Substitutions in a minibinder against a DUF4156 domain-containing protein

The target is a DUF4156 domain-containing protein from Alteromonadales.

Target sequence: MHKFRFVALFILMIVGCEDKLPEISTCYGSITEGTIWVSISADNRVSIGDSIFSEQLLNKKYNAVKQTCESVVVIVQAEQLAKHKIVYDTVKLIESLNFKVSH

Starting minibinder: NFAYNVIELIFYVRGRRARALIYIDEDDPRRVRRIVLRIVRIVFRIMRRLEDYEDLDFDINVDVDDDGIRLYVYIYDDDGNLLDSFTIRLN

In silico complex, binder last:
């Protein structure tokens, strides 16, 4: 009985892992590069994971990743139908934050 | 000049920054994300070799076919001068 419950939970964990890639990765062990994924949808919504993109949110995520990572990359991935202006403005906002001065 | 699936990367390493524009002809978003993560590691490795440059600009064209993945890499300084270019094969 207990072993059957344990196996069922393990199977559910495996299925859940194949559905999503993390929007943020932090560093541990030999992992030295942190990532932050910024998505721009075809309907022009800008997000980090399930949250609406903002300068404040990006700063918060950067600071969290920087706690464990020496190297951070912000990845802007836009769907093909996203407006050029929104993509351009998002990239310019990220560049303007000048995270490199934090060290 | 933009290719299908254009991705912008902004890298931050201890007072240094790089930007990369990646052009990928691939429709599967999971495969795109895997290729981008491999490129991320390559760019960081190049940044460590070019440590005298505080700002670098990468243009990376990705050719995906049945035989593998090729990266055509162009590296510029912040004045727009070409520093290096080469091809990398990602089996």

All structures here are predicted, and every statement about binding is computed from them rather than measured.

The first variant combines R30I, L37F, F44Y and R48L, and its predicted effect is negative. On the binder's helix, F44 lies against target E33 and S71 through V73, while Y44 keeps only E33 and S71. F37 adds target T35 to its contact with target W37, and replacing the arginines removes faint contacts with acidic target residues. Losing the valines may matter, but no substitution is isolated.

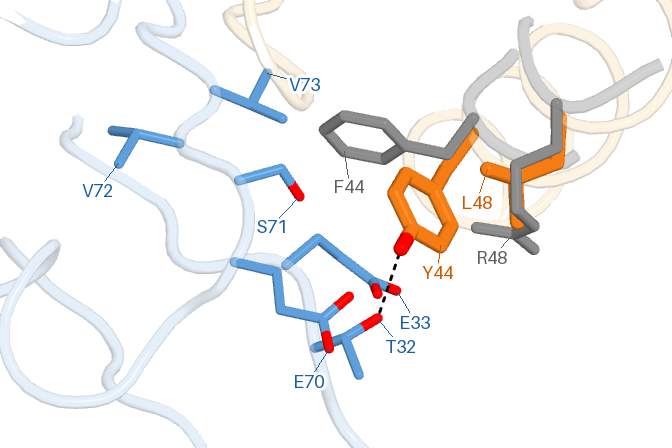
F44Y and R48L near target E33 and S71 through V73, with old side chains in gray, new ones in orange and target residues in blue. Throughout, dashed lines are the polar contacts of just the one model drawn; the text counts only contacts that most of the models share.

With R33L alone, predicted affinity decreases sharply. In the baseline, still the starting design, this helix arginine rests against target L21 and W37; with leucine, the complex cannot be modelled reliably. Arginine's long chain and flat, polar tip probably suit the tryptophan's surroundings better than a short, branched hydrocarbon.

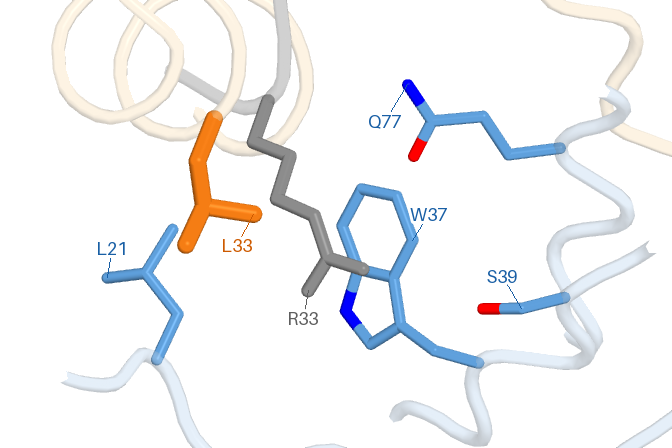
R33L laid onto the baseline pose, near target L21, W37 and Q77.

F2M, L9F, F11Y and L37Y together decrease predicted affinity. On the binder's first strand, F9 and Y11 keep their predecessors' contacts with target V73 and, for F9, I75. Y37 even gains a hydrogen bond to target W37, and M2 grazes target Q80. However, binder Y12 loses target Y62 and binder R17 loses its hydrogen bond to the target E95 backbone, so the cost may lie away from the substituted sites.

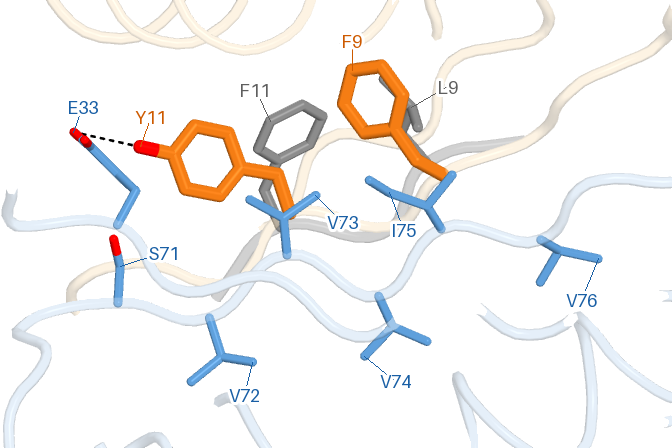
L9F and F11Y beside the target strand from S71 to V76.

The predicted effect of F11R, R14K, G15A and D55N is strongly negative. R11 gives up the phenylalanine's contact with target V73, a hydrophobic surface unlikely to suit a charge. K14 and N55 lose salt bridges to target E70 and K100, respectively, and A15 loses the glycine's backbone hydrogen bond to target H103. The binder shifts, and any of these losses could contribute.

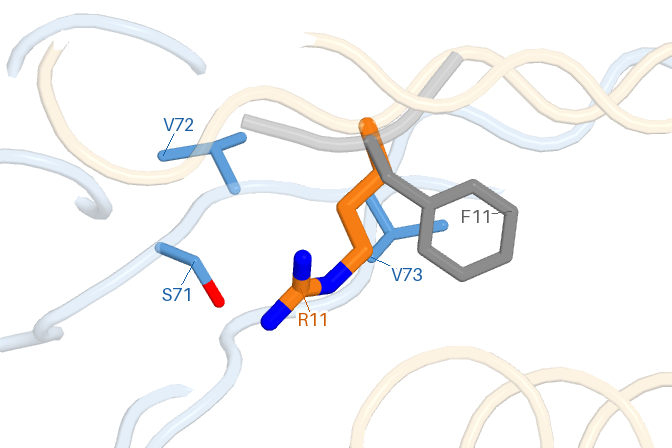
F11R near target S71, V72 and V73, with the baseline laid onto the new pose.

Combining L9K, F11T, Y12F and R33A causes a large decrease in predicted affinity. No dependable pose emerges. The variant alters the strand residues that cover target V73, I75 and Y62, and also removes the arginine beside target W37, which may be damaging enough by itself.

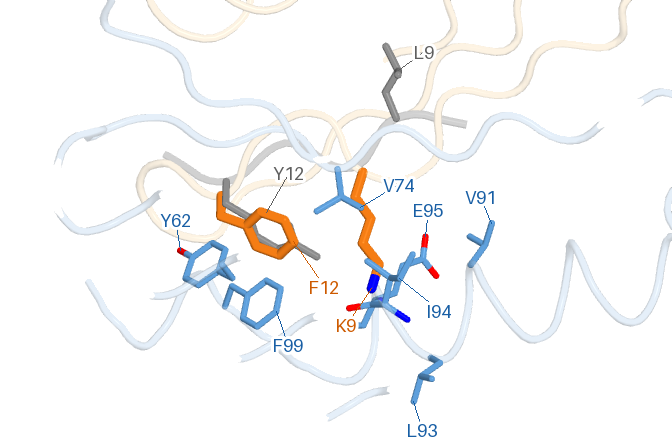
Y12F and L9K laid onto the baseline pose, with target Y62, V74, I94 and F99.

For I7Y, R16K, R33F and V40L, the predicted effect is strongly negative, and the binder's placement is uncertain. I7 and R16 make only marginal contacts in the baseline, whereas V40 meets target V73 and R33 meets target L21 and W37. An aromatic ring at position 33 is not enough in this combination.

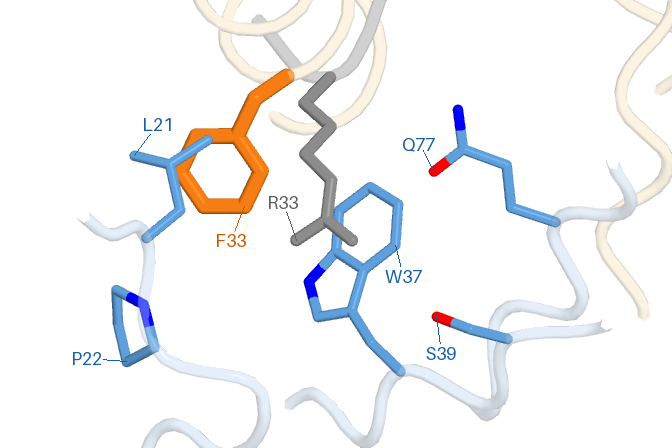
R33F laid onto the baseline pose, near target L21, P22 and W37.

Predicted affinity drops steeply with E8S, F11Y, R17Y and L37E. S8 keeps the backbone hydrogen bond to target V76 but loses target V91, and E37 abandons the leucine's contact with target W37. Y11 still meets target V73, and Y17 hydrogen bonds to target E95. In the shifted pose, binder R48 gains a salt bridge to target E70, but binder F44 loses target E33, S71 and V73. The new polar contacts apparently cannot replace the lost packing.

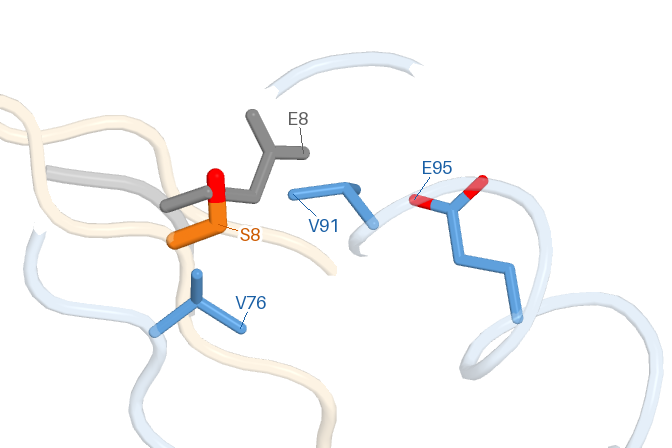
E8S with target V76, V91 and E95.

F11M on its own has a negative predicted effect. Methionine still reaches target V73, but the binder moves, its L9 leaves target V73 and I75, and its Y12 leaves target Y62. The rigid phenyl ring may help seat the strand in a way that a flexible chain does not.

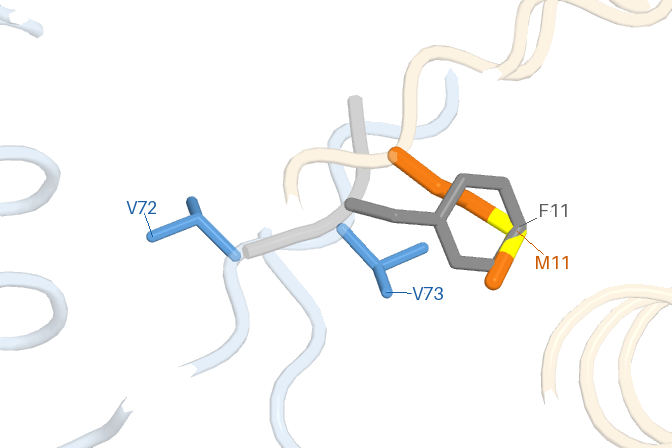
F11M near target V72 and V73, with the baseline laid onto the new pose.

R17A, V36F, F44D and D55M greatly decrease predicted affinity. The model finds no convincing arrangement for the complex. F44D puts a carboxylate where a ring covers target valines beside the acidic target E33, and V36F may crowd target W37 and I75. The side chains that bond to target E95 and K100 also go, so the cause cannot be narrowed down.

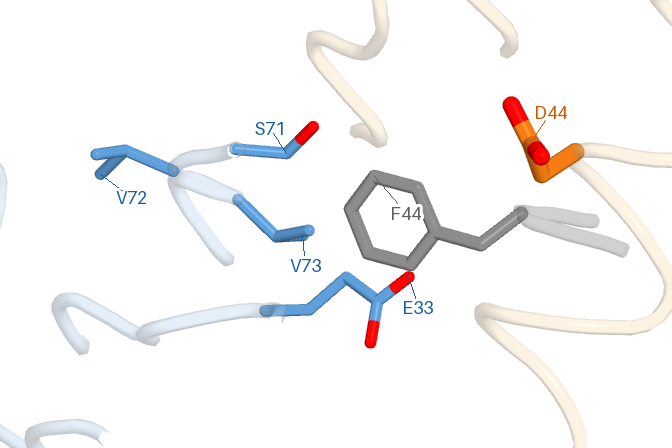
F44D with target E33, S71, V72 and V73.

The variant with F2H, E8D, F11S and R33H shows decreased predicted affinity. D8 retains target V76 and V91 while escaping the like charge of target E95. H33, flat and polar like arginine's tip, keeps target L21 and W37 and adds P22. S11 still touches target V73, and H2 brushes target Q80. Binder N5 and V6 gain hydrogen bonds, but binder Y12 loses target Y62 and binder R17 its bond to target E95, which may outweigh the gains.

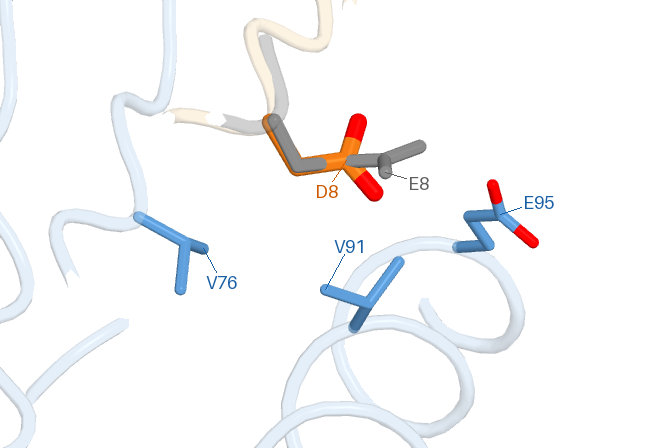
E8D with target V76, V91 and E95.

V32N has a negative predicted effect. The helix valine only skims target Q77, and asparagine makes no lasting contact. Binder L9 loses target V73 while binder Y12 gains target V74. These small changes do not clearly explain the result, although asparagine is generally a poor helix former.

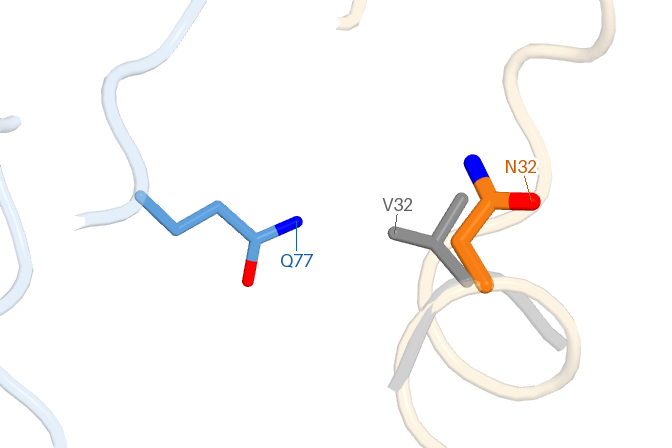
V32N near target Q77.

With F2Y, Y4T, R14K and R33L, predicted affinity decreases greatly, and the pose is unresolved. Loop residues F2 and Y4 have no persistent target contact in the baseline, while R14 pairs with target E70. R33L produces the same outcome alone, so little can be learned about its companions.

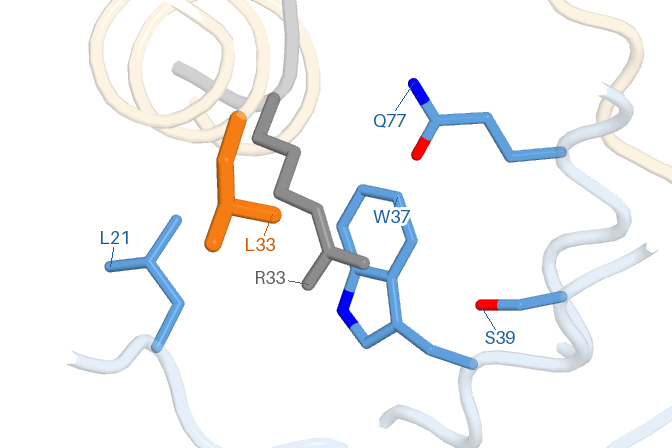
R33L laid onto the baseline pose, beside target L21, W37, S39 and Q77.

The single substitution F11L has a strongly negative predicted effect. Leucine maintains contact with target V73, yet the binder shifts: its L9 loses V73, its R17 loses the bond to target E95, and its R33 leaves target L21. New helix contacts with target T26 and I31 do not compensate. As with methionine, hydrophobicity alone seems insufficient at position 11.

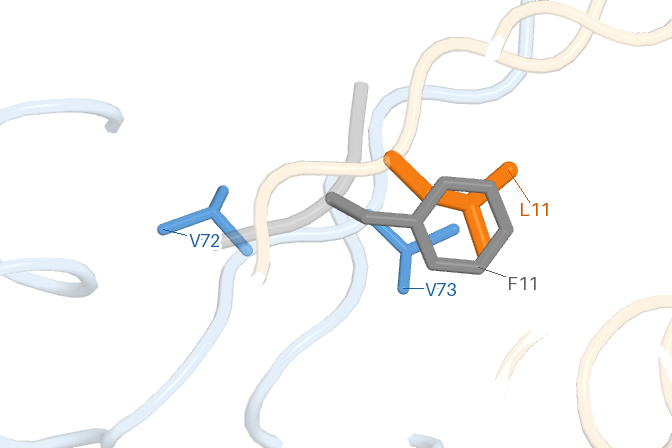
F11L near target V72 and V73, with the baseline laid onto the new pose.

E8K, Y12I, R14F and R30E bring a large decrease in predicted affinity. With no trustworthy pose, only the baseline contacts can be read. The variant removes the salt bridge to target E70 and the ring that meets target Y62 and F99. It also reverses charges near target E95, which could help, and near target E18 and D19, which could hurt.

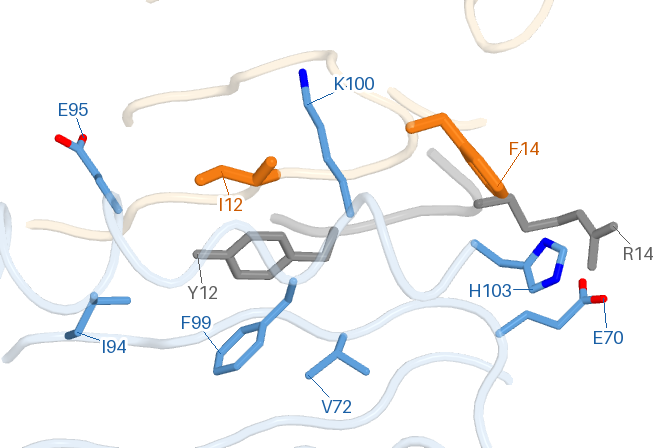
Y12I and R14F laid onto the baseline pose, with target E70, V72, I94 and F99.

The predicted effect of Y4Q, F11H, Y12M and R19G is strongly negative. The binder has no well-defined position. Both adjacent rings on its first strand are replaced, and glycine removes the side chain that lies against target E95 while possibly loosening the second strand.

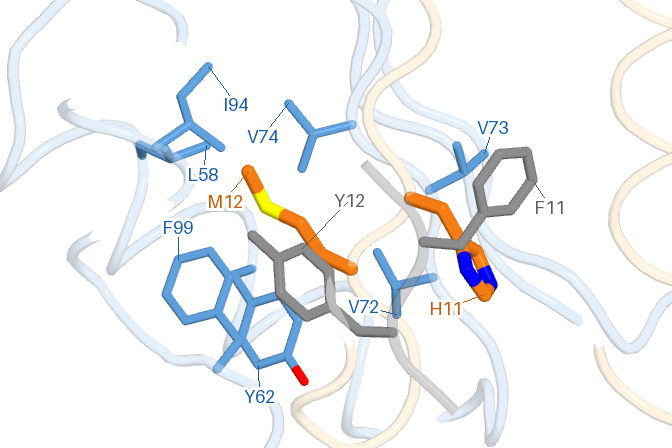
Y12M and F11H laid onto the baseline pose, with target Y62, V73, I94 and F99.

Y12V leaves predicted affinity essentially unchanged, and the starting design remains the baseline. Tyrosine contacts target Y62 and F99 and hydrogen bonds to the target I94 backbone. In a shifted pose, valine keeps Y62 and the backbone pairing with target V72, and reaches target L97, N98 and V101. Binder R14 loses its salt bridge, so neither that bridge nor the tyrosine hydroxyl appears essential.

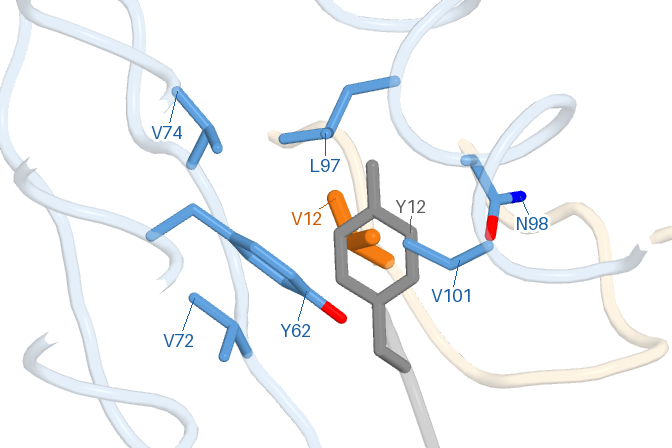
Y12V among target Y62, V72, L97, N98 and V101, with the baseline laid onto the new pose.

R14P increases predicted affinity and becomes the new baseline. In the loop after the first strand, proline trades the salt bridge to target E70 for packing against target E70, V101 and H103. The binder shifts: its Y12 gains target V74, and its L50 and Y53 reach target I11 and F4, although its L9, R17 and R33 lose contacts. Proline may help by stiffening the turn and offering a compact nonpolar surface.

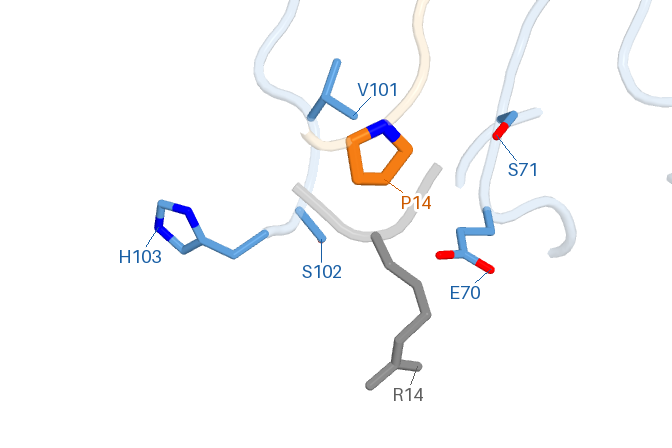
R14P near target E70, V101 and H103, with the previous baseline laid onto the new pose.

Adding E8D, Y12F, V13A and V32A has a positive predicted effect, and all four join the baseline. The shorter D8 again holds target V76 and V91 without the repulsion from target E95. F12 loses the hydroxyl's hydrogen bond and target F99, but sits among target Y62, V74, I94 and N98. A13 and A32 remain peripheral, near target S71 and Q77. The pose shifts and the contacts with target F4 and I11 disappear, suggesting they are dispensable. Less repulsion and a better-seated ring are plausible explanations, but E8D and Y12F each also occur in a weaker predicted binder, and neither is tested alone.

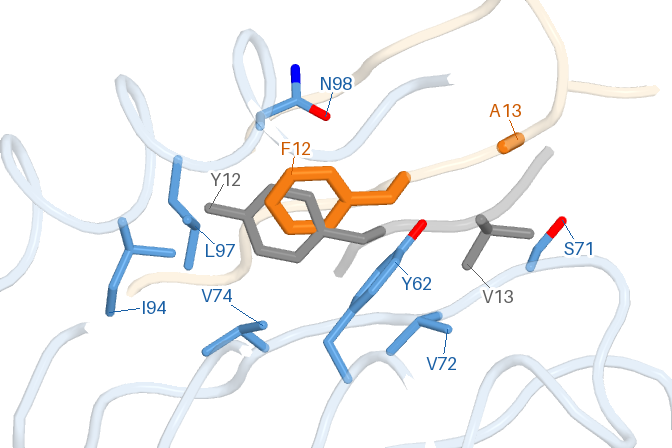
Y12F and V13A with target Y62, S71, V74, I94 and N98.

On this baseline, N5L, I7F, D8S and R30H sharply decrease predicted affinity. F7 adds target W37 to its contact with target Q77, but S8 again loses target V91, and L5 and H30 lose light contacts with target Q80 and D19. The binder moves, and its F44 and R48 both leave target E33. A new salt bridge from binder R41 to target E23 evidently does not make up for this.

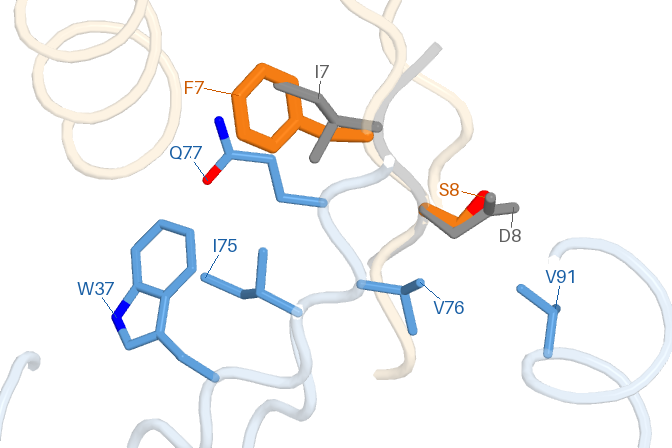
D8S and I7F near target W37, V76, Q77 and V91, with the baseline laid onto the new pose.

The best design carries E8D, Y12F, V13A, R14P and V32A. Its interface is modelled with confidence, and its predicted affinity is far higher than that of the start.

Final sequence: NFAYNVIDLIFFAPGRRARALIYIDEDDPRRARRIVLRIVRIVFRIMRRLEDYEDLDFDINVDVDDDGIRLYVYIYDDDGNLLDSFTIRLN

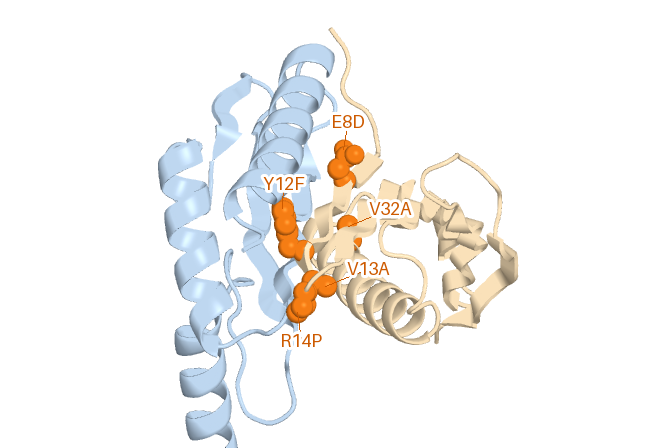
The final complex, with the target in pale blue, the binder in pale orange and side chains that differ from the start as orange spheres.

The predictions favor a binder strand whose positions 8, 10 and 12 pair through the backbone with target V76, V74 and V72. On one face, D8, I10 and F12 meet the target helix around V91 and I94. Position 12 accepts hydrophobic side chains of different sizes, and the short acid at 8 keeps V91 while avoiding E95. On the other face, L9 and F11 cover target I75 and V73, with phenylalanine preferred at 11. Proline is favored at 14, beside target E70.

On the binder's helix, the predictions favor R33 against target L21 and W37, with a hydrogen bond to Q77, and hydrophobic V36, L37, V40 and F44 over target W37, I75 and V73. At the edges, binder R19 and R48 form salt bridges with target E95 and E33. The clearest substitutions to avoid are leucine at 33, leucine or methionine at 11, and asparagine at 32. Serine at 8 and charges at the hydrophobic positions 9, 11, 37 and 44 also look unfavorable, although that evidence comes only from combined substitutions.